Client: How does a nanobody hold a mostly helical patch where greasy methionines and leucines lie among charged side chains? The target is an HPt domain-containing protein from Achromobacter kerstersii.

Target: MKEKDPLEAGTSPSRPTALALDQDQNMASPDVTALVLPPRPEDRERRHEQRVRMISDLTAADPARIRTLASAFVKANDVDKQQLRRLHDNGDRLALRQLAHRIKGAAQMMGDTQLVAHCTALGAACIDSKASPFTLTRCVHNMEDAMREFGESCERMAQEADGPPP

Starting nanobody: EVQLVESGGGLVQAGGSLRLSCVASGITLSGNVVAWYRQPPGNERDWVATIGVRITKYADSVKGRFTVSRDNAKNTLYLQMNSLEPEDTATYYCWDIMNDIWGQGTLVTVSS

Folding the sequences together gives this model.
């Protein structure tokens, strides 16, 4: 879920590296929306705390409800990551757009603004006839990183709600 | 045997109101996290609102116009839709997120 451009160590936004294949196409319009900057690593715990706040609000901070809901999101996220990879490998832009839209809904519900942005960017790239395969691949990788971070937060929440193992 | 059944859809003029119902059987809705989604004609389901135990979250496009409520005695979730606009035309679904169960949907058509 966390996108890793080469700037993990520097915290600076990555320069756009996509789109050299389609430089002479109508790059100025649609690719601005596909360029979602990588999240700052120092904000990772703040993003996690936001997700915790949202699930706590939805569940009234009940440990059993938190565990059930967070575990449901972990399971769905794992299935969706596999499907994202498969659909991208098959070049199925329509199905990729539909998947991105569905995942966006879950992200909006949980207040995961990073994942929302990446879902939006992938969705836009899927319908843009001028978007290069390189642009799609970058959007998919960025979304996978964001989904991984989301899933890690949900796993942490489920473990903390389940109590210590024996 | 576990089901969610939506109802209350229909044809309404822009500016009008409808109340949708989602009735659960085989499970108890109280204490569950349940969402409303809608699928406009075309293809994509959009998130509308989620009712949790204490709070309700709404998509920006429906805030102030739609209200979700729960009647535990009737095991029913409601979506009150006011100030309807043509872009609210869709099939509306309820989804029990914790049990991963969807209803069949109810069609809302908002005419200009």
């Amino acid at each position: 879920m966390k996108e890793k451009d080469p700037l993990e160590a520097g915290t600076s936004p990555s320069r756009p590296t996509a789109l050299a294949l389609d430089q002479d196409q109508n790059m100025a319009s649609p690719d601005v929306t596909a360029l979602v900057l990588p999240p700052r690593p120092e904000d990772r715990e703040r993003r996690h705390e936001q997700r915790v706040r949202m699930i706590s609000d939805l569940t009234a901070a009940d440990p059993a409800r938190i565990r059930t809901l967070a575990s449901a999101f972990v399971k769905a996220n794992d299935v969706d990551k596999q499907q994202l990879r498969r659909l991208h490998d098959n070049g199925d832009r329509l199905a990729l757009r539909q998947l991105a839209h569905r995942i966006k809904g879950a992200a909006q519900m949980m207040g995961d603004t990073q994942l929302v942005a990446h879902c939006t960017a992938l969705g836009a790239a899927c319908i843009d006839s001028k978007a290069s395969p390189f642009t799609l691949t970058r959007c998919v990788h960025n979304m996978e990183d964001a989904m991984r971070e989301f899933g890690e937060s949900c796993e942490r929440m489920a473990q903390e709600a389940d109590g210590p193992p024996p | 045997e576990v089901q969610l059944v939506e109802s209350g859809g229909g044809l309404v003029q822009a500016g009008g109101s409808l109340r949708l119902s989602c009735v659960a059987s085989g499970i108890t809705l109280s204490g569950n996290v349940v969402a409303w989604y809608r699928q406009p004609p075309g293809n994509e389901r959009d998130w509308v609102a989620t009712i949790g135990v204490r709070i309700t979250k709404y998509a920006d496009s429906v805030k102030g116009r739609f209200t979700v409520s729960r009647d535990n005695a009737k095991n029913t979730l409601y979506l009150q839709m006011n100030s309807l606009e043509p872009e609210d035309t869709a099939t509306y679904y309820c989804w029990d997120i914790m049990n991963d169960i969807w209803g069949q949907g109810t069609l809302v058509t908002v005419s200009s």

Consultant: It has to cover the greasy parts while giving any polar group it buries a partner. All structures and binding outcomes here are computed, not measured. Numbering runs sequentially along each chain, not by an antibody scheme, and mutations are always in the nanobody.

Client: The first trial changes threonine 50 to valine and arginine 54 to asparagine, both in CDR2. Thr50 rests on target Met109, Arg54 on target Ala60. Would the variant lose grip?

Consultant: No, its predicted grip tightens, making it the parent sequence for the next comparison. Val50 reaches target Leu58 as well as Met109, while Asn54 only grazes Asp57 and Ala60. The added nonpolar contact may help, but the mutations aren't separated.

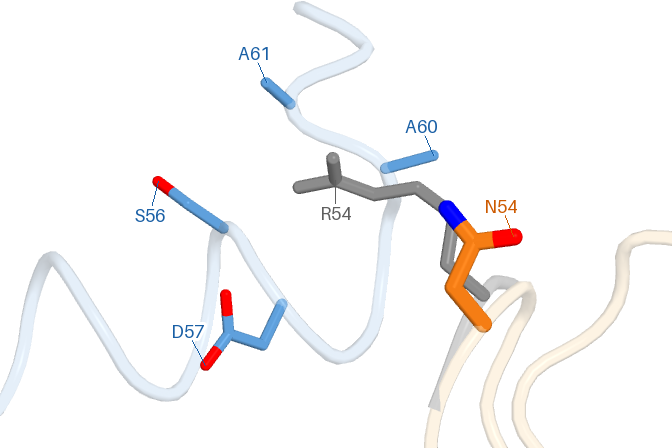
Arginine 54 to asparagine near target Asp57 and Ala60, with the old side chain gray, the new orange and target residues blue. These views use one predicted model apiece and draw its polar contacts as dashes; the text follows the consensus of the predictions, so the two can differ.

Client: Assume valine 53 to tyrosine, isoleucine 97 to phenylalanine and methionine 98 to tryptophan. Val53 hydrogen-bonds backbone to backbone with target Leu58; in CDR3, Ile97 touches target Leu69 and Met109, and Met98 touches Arg65 and Thr68. Is binding predicted to drop?

Consultant: Yes, sharply. No reliable complex emerges. These aromatic rings may be too bulky together.

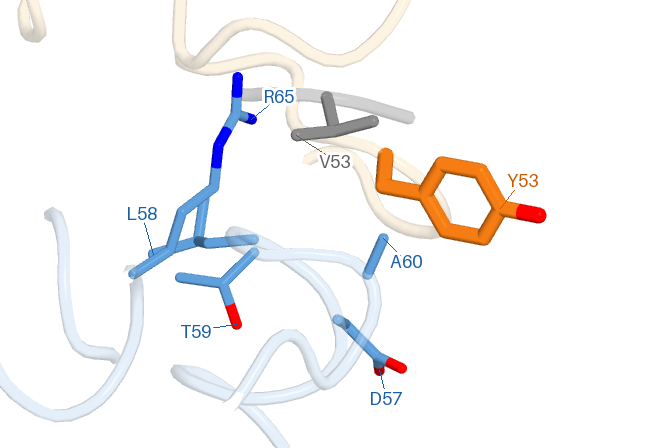
Valine 53 to tyrosine beside target Leu58, Thr59 and Ala60.

Client: I only have budget for improvements. Does glycine 31 to lysine, valine 53 to arginine and lysine 57 to glutamate qualify? Gly31's backbone bonds to target Arg65, Val53 lies on Thr59 and Ala60, and Lys57 on Met54.

Consultant: It doesn't; predicted binding falls steeply, with no convincing docked arrangement. New positive charges near target Arg65 could be repelled.

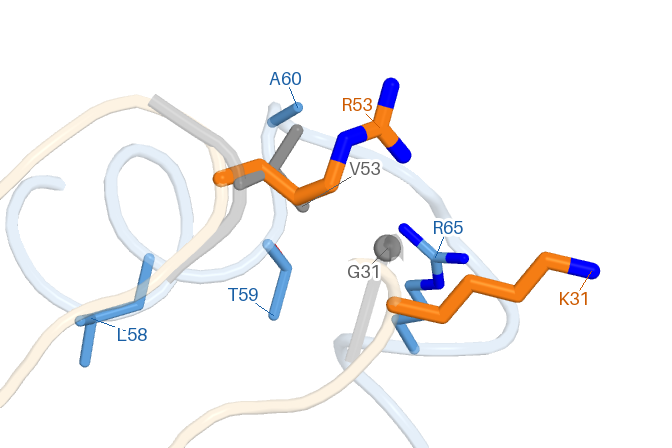
Valine 53 to arginine and glycine 31 to lysine near target Thr59, Ala60 and Arg65.

Client: Would you keep or drop glycine 31 to glutamate, valine 50 to alanine and isoleucine 55 to arginine? Gly31 bonds to target Arg65, Val50 touches Leu58 and Met109, and Ile55 touches Asp57 and Leu58.

Consultant: Drop it; modelled binding suffers. Glu31 and Arg55 form salt bridges with target Arg65 and Asp57, but positions 50 and 55 both leave Leu58. The bridges may not repay that lost packing.

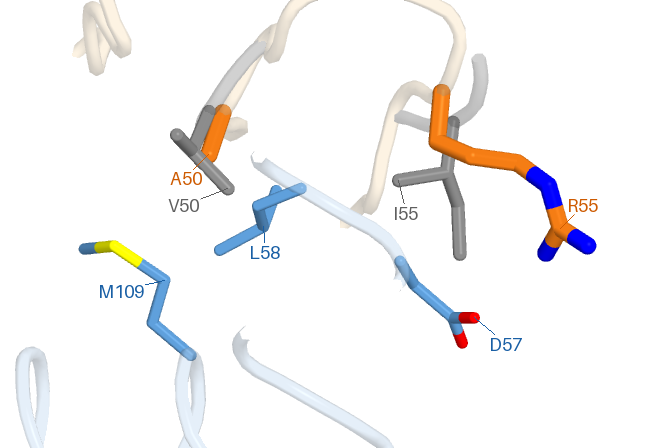
Isoleucine 55 to arginine and valine 50 to alanine by target Asp57, Leu58 and Met109.

Client: Take valine 50 to threonine, asparagine 54 to arginine and lysine 57 to arginine. Val50 covers target Leu58 and Met109, Asn54 skims Asp57 and Ala60, and Lys57 touches Met54. Would the grip loosen?

Consultant: No, it is predicted to tighten, and this becomes the parent sequence. The pose shifts: Thr50 leaves target Leu58, Val53 settles against it, and Arg54 bonds backbone to backbone with Asp57. Arg57 still touches target Met54 and adds hydrogen bonds to the backbone of Gln108 and Met109. It is now the only difference from the start, so the gain belongs to it, probably because its guanidinium group can feed neighbouring carbonyls.

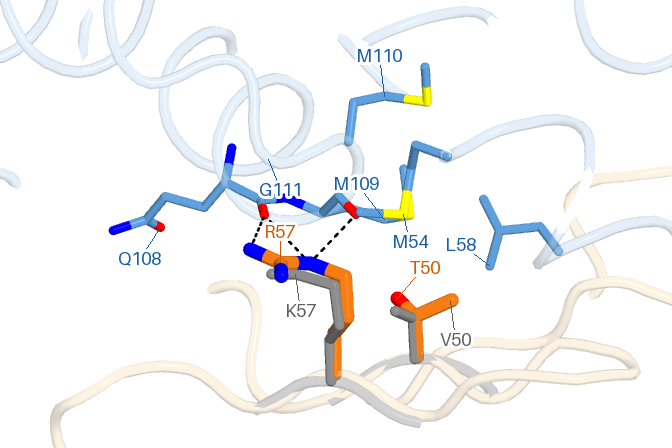
Lysine 57 to arginine and valine 50 to threonine near target Met54, Gln108 and Met109, with the old binder laid onto the new pose.

Client: Assume asparagine 32 to aspartate, arginine 57 to lysine and aspartate 100 to asparagine. Only Arg57 has steady contacts, with target Met54, Gln108 and Met109. Should binding drop?

Consultant: Yes, it is predicted to drop. Lys57 keeps only target Met54, the pose moves, and binder Arg54 loses Asp57. The missing hydrogen bonds are the likeliest cause, suggesting positive charge alone is not enough.

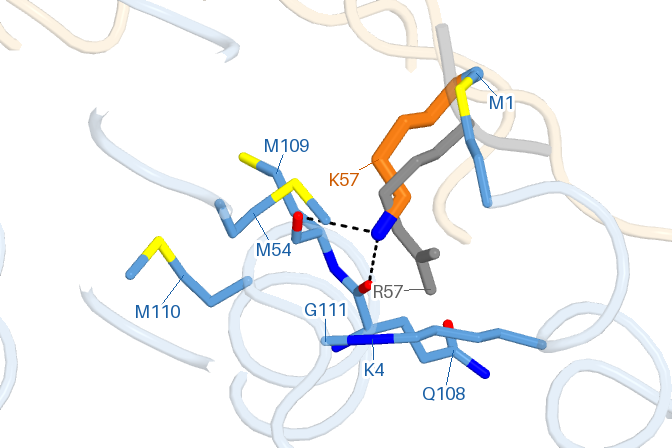
Arginine 57 to lysine near target Met54, Gln108 and Met109.

Client: Does valine 33 to asparagine, threonine 50 to isoleucine and arginine 57 to leucine earn my budget? Val33 sits on target Leu58, Thr50 on Met109, and Arg57 bonds to the Gln108 and Met109 backbone.

Consultant: It doesn't; expected binding plunges, and no dependable pose appears. Leucine's side chain cannot hydrogen-bond, and Asn33 would put a polar group against target Leu58.

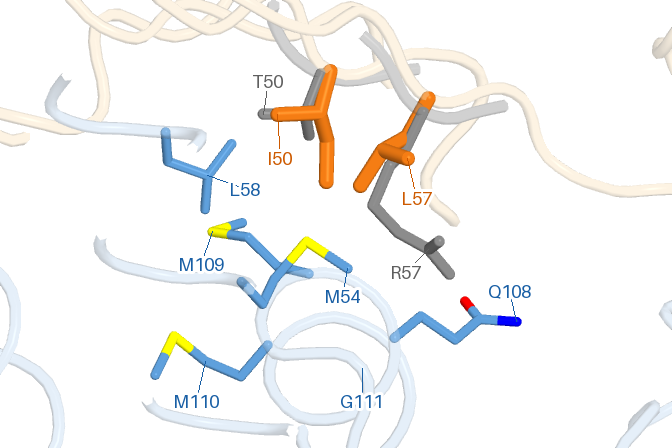
Arginine 57 to leucine and threonine 50 to isoleucine near target Met54, Leu58 and Met109.

Client: Keep or drop arginine 54 to leucine, arginine 57 to aspartate and isoleucine 97 to valine? Arg54 meets target Asp57 and Ala60, Arg57 meets Met54, Gln108 and Met109, and Ile97 meets Leu69 and Met109.

Consultant: Drop it; predicted binding suffers badly, without a credible complex. A short, negative side chain at 57 probably suits backbone carbonyls poorly, though the other mutations may contribute.

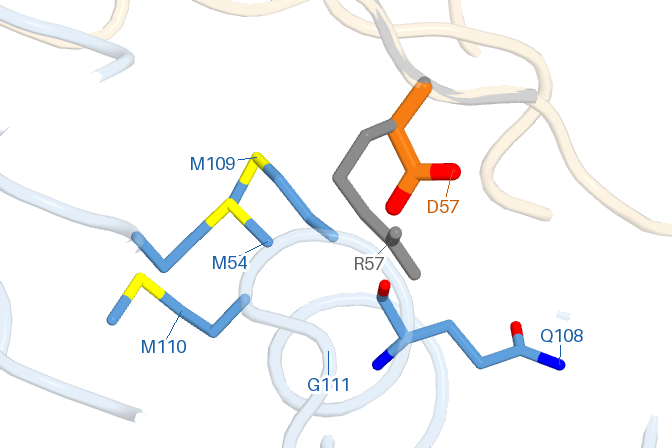
Arginine 57 to aspartate near target Gln108 and Met109, with the variant laid onto the earlier pose.

Client: Would glycine 52 to proline and methionine 98 to threonine cost grip? Gly52 brushes target Leu58; Met98 lies across Arg65, Thr68 and Leu69.

Consultant: Yes, the predicted grip loosens greatly, and the placement is uncertain. Proline may distort CDR2, and threonine lacks methionine's reach.

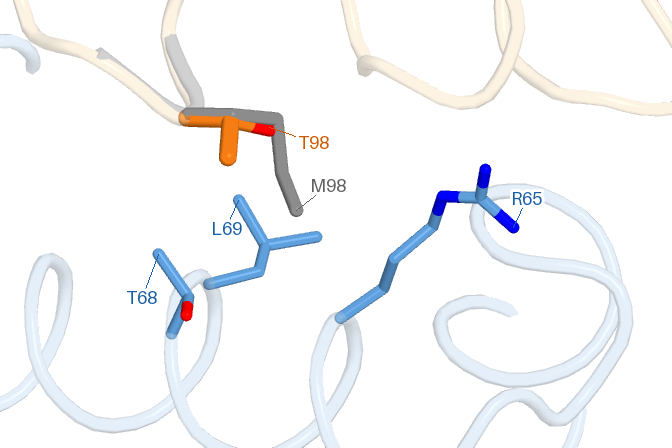
Methionine 98 to threonine by target Arg65, Thr68 and Leu69, with the variant laid onto the earlier pose.

Client: Assume serine 30 to lysine, valine 34 to leucine and isoleucine 97 to valine. Ser30 grazes target Arg65, Val34 has no steady partner, and Ile97 touches Leu69 and Met109. Is a drop predicted?

Consultant: No, a rise, so this is the new parent sequence. Lys30 and Leu34 add no contacts. Val97 gives up target Leu69 but keeps Met109, which binder Trp95 now joins. The smaller residue may let CDR3 settle differently, but no mutation is isolated.

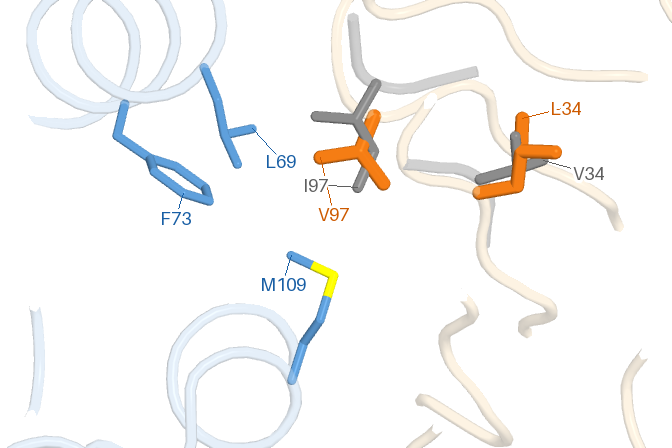
Isoleucine 97 to valine and valine 34 to leucine, with target Leu69, Phe73 and Met109.

Client: Is alanine 35 to tyrosine, valine 53 to tyrosine and isoleucine 55 to histidine worth funding? Ala35 skims target Met109, Val53 lines Leu58 through Ala60, and Ile55 covers Met54, Asp57 and Leu58.

Consultant: It isn't; computed binding falls far, with no trustworthy pose. The rings may crowd surfaces that smaller aliphatic residues fit.

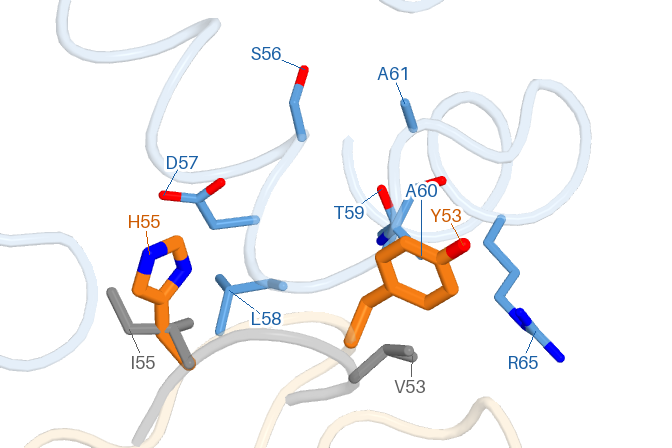
Valine 53 to tyrosine and isoleucine 55 to histidine along target Asp57 to Ala60, with the variant laid onto the earlier pose.

Client: Keep or drop lysine 30 to serine, asparagine 32 to leucine and aspartate 100 to asparagine? Lys30 brushes target Arg65; the others have no lasting contact.

Consultant: Either way; predicted binding hardly shifts, so the parent sequence stays. The contacts are unchanged too, which suggests Lys30 contributed little to the earlier gain.

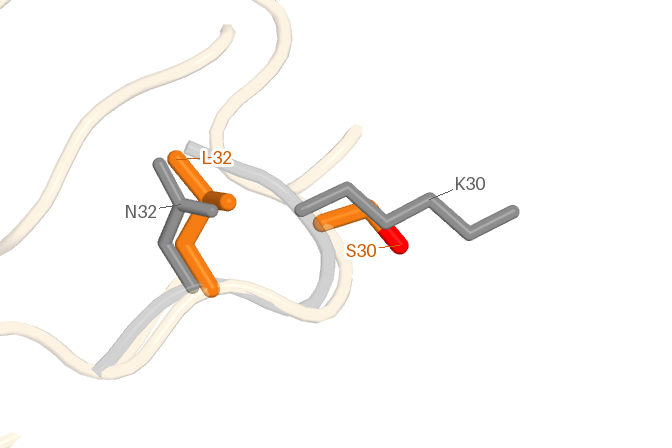
Lysine 30 to serine and asparagine 32 to leucine, with no target residue close enough to draw.

Client: With glycine 31 to valine and arginine 54 to proline, would the grip slip? Gly31 bonds to target Arg65, and Arg54 to the Asp57 backbone.

Consultant: Yes, considerably, by prediction. Val31 keeps its bond, but Pro54 touches only target Ala60, and in the shifted pose binder Val53 loses its packing. Proline has no backbone NH to donate and may reshape the loop.

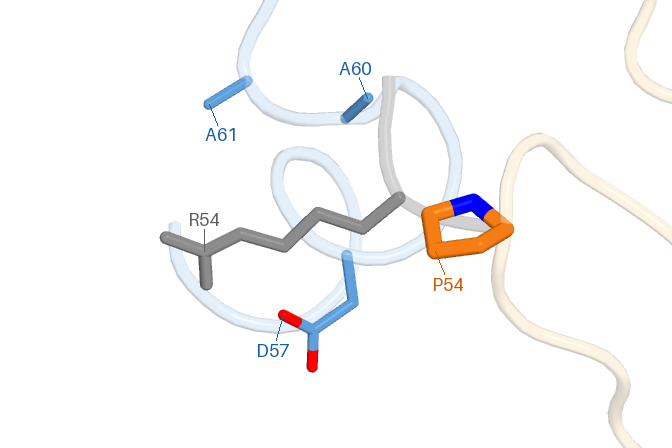
Arginine 54 to proline near target Asp57 and Ala60.

Client: Assume threonine 50 to methionine, valine 53 to tyrosine and methionine 98 to glutamine. Thr50 touches target Met109, Val53 Leu58 through Ala60, and Met98 Arg65, Thr68 and Leu69. Does predicted binding drop?

Consultant: Yes, heavily. Met50 gains target Leu58, but Tyr53 keeps only its backbone bond and Ala60, and the new glutamine only Arg65. The pose shifts, and framework Glu44 and Arg45 lose target His101. Poorer packing may be tipping the whole nanobody.

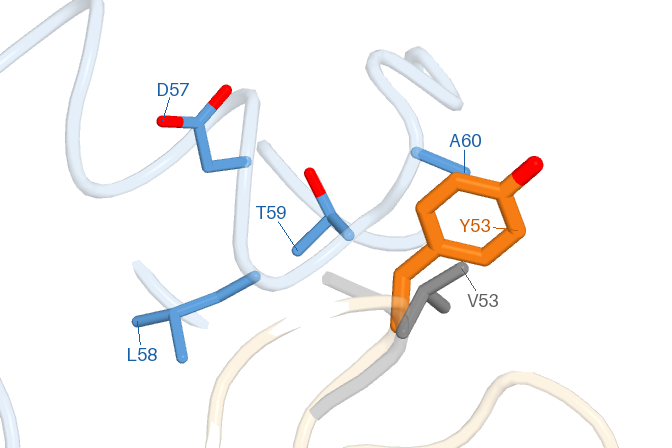
Valine 53 to tyrosine by target Leu58, Thr59 and Ala60, with the old binder laid onto the new pose.

Client: Does glycine 31 to phenylalanine, arginine 57 to lysine and valine 97 to threonine make the budget? Gly31 bonds to target Arg65, Arg57 to Gln108 and Met109, and Val97 rests on Met109.

Consultant: It doesn't; modelled binding goes far down and the pose moves. Phe31 leans on target Arg65, but Lys57 lacks the backbone bonds and polar Thr97 only grazes Leu69 and Met109. Both losses plausibly count.

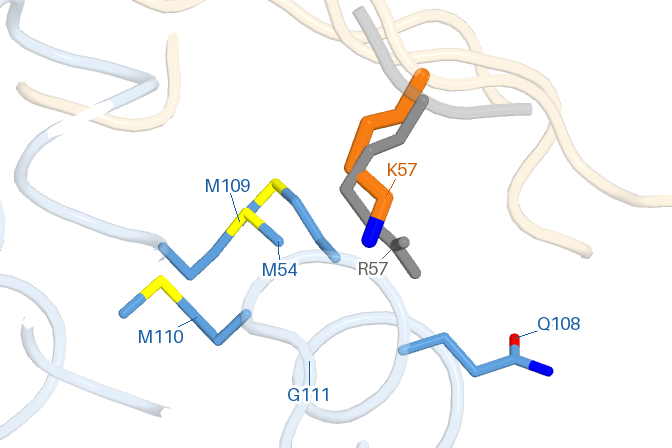
Arginine 57 to lysine beside target Met54, Gln108 and Met109.

Client: Would you keep valine 53 to arginine, isoleucine 55 to tryptophan and tryptophan 95 to arginine? Val53 and Ile55 both cover target Leu58, and Trp95 covers Met109.

Consultant: No; expected binding suffers greatly, and no clear complex emerges. Burying charge against those greasy residues is probably costly.

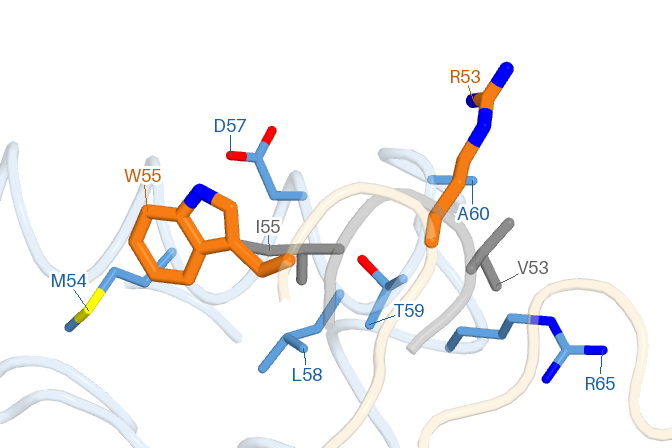
Valine 53 to arginine and isoleucine 55 to tryptophan around target Met54, Leu58 and Ala60.

Client: Would glycine 31 to glutamate, valine 53 to isoleucine and arginine 57 to tryptophan lose grip? Gly31 bonds to target Arg65, Val53 lines Leu58 through Ala60, and Arg57 meets Met54, Gln108 and Met109.

Consultant: Yes, the predicted grip loosens. In a shifted pose, Glu31 forms a salt bridge with target Arg65, and Trp57 spreads over Met54 and Met109 through Gly111, bonding to Met109's backbone. The Gln108 bond and position 53's packing on Leu58 disappear, which may outweigh those gains.

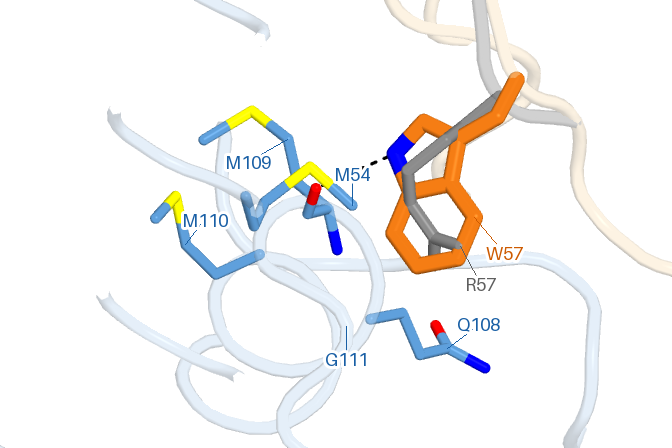
Arginine 57 to tryptophan by target Met54 and Gln108 to Gly111, with the old binder laid onto the new pose.

Client: Assume glycine 52 to asparagine, arginine 54 to leucine and arginine 57 to leucine. Gly52 skims target Leu58, Arg54 meets Asp57 and Ala60, and Arg57 bonds to Gln108 and Met109. Is binding predicted to drop?

Consultant: Yes, steeply, with no reliable pose. Losing Arg57's hydrogen bonds is again a suspect, though not the only one.

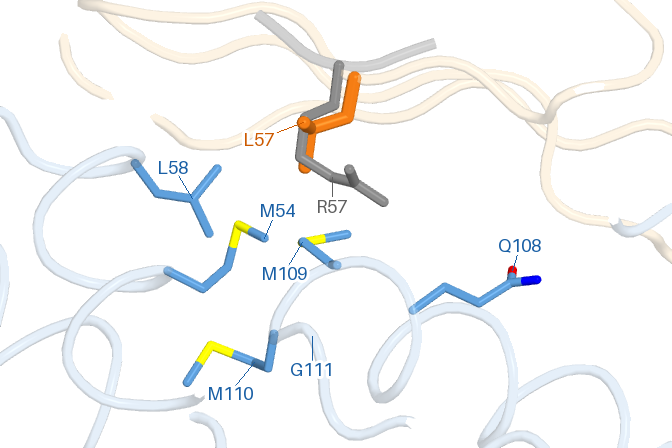
Arginine 57 to leucine near target Met54, Gln108 and Met109.

Client: Which design comes out best?

Consultant: The one carrying serine 30 to lysine, valine 34 to leucine, lysine 57 to arginine and isoleucine 97 to valine. Its modelled interface is confident, and it is predicted to bind far better than the start.

Final nanobody: EVQLVESGGGLVQAGGSLRLSCVASGITLKGNVLAWYRQPPGNERDWVATIGVRITRYADSVKGRFTVSRDNAKNTLYLQMNSLEPEDTATYYCWDVMNDIWGQGTLVTVSS

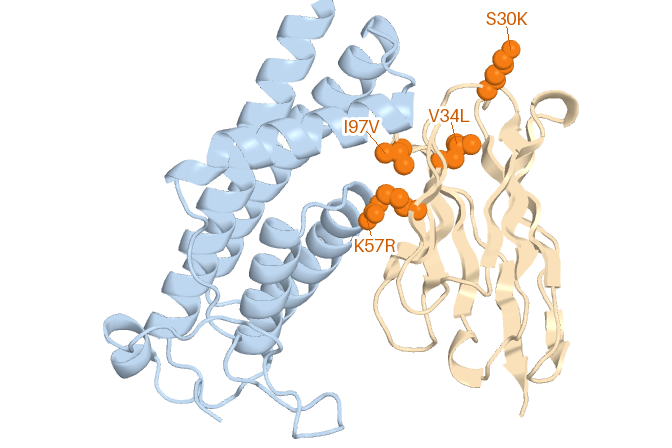
The final complex, with the target pale blue, the binder pale orange and side chains that differ from the start as orange spheres.

Client: So what does this target want?

Consultant: The predictions most clearly favor arginine at binder position 57, bonding to the backbone of target Gln108 and Met109. They also favor compact aliphatic residues at 33, 53 and 55 around target Leu58, with CDR2 backbone bonds to Asp57 and Leu58. Target Met109 is covered by the binder's Trp47, Thr50, Trp95 and Val97, while flexible Met98 spans target Arg65, Thr68 and Leu69. Binder Gly31 bonds to Arg65, and framework residues 44 to 46 hold target His101.

They disfavor replacing Arg57, bulky or charged residues at 53 and 55, proline in CDR2, and trading nonpolar packing for salt bridges. Those warnings come from combined mutations, so each is an inference.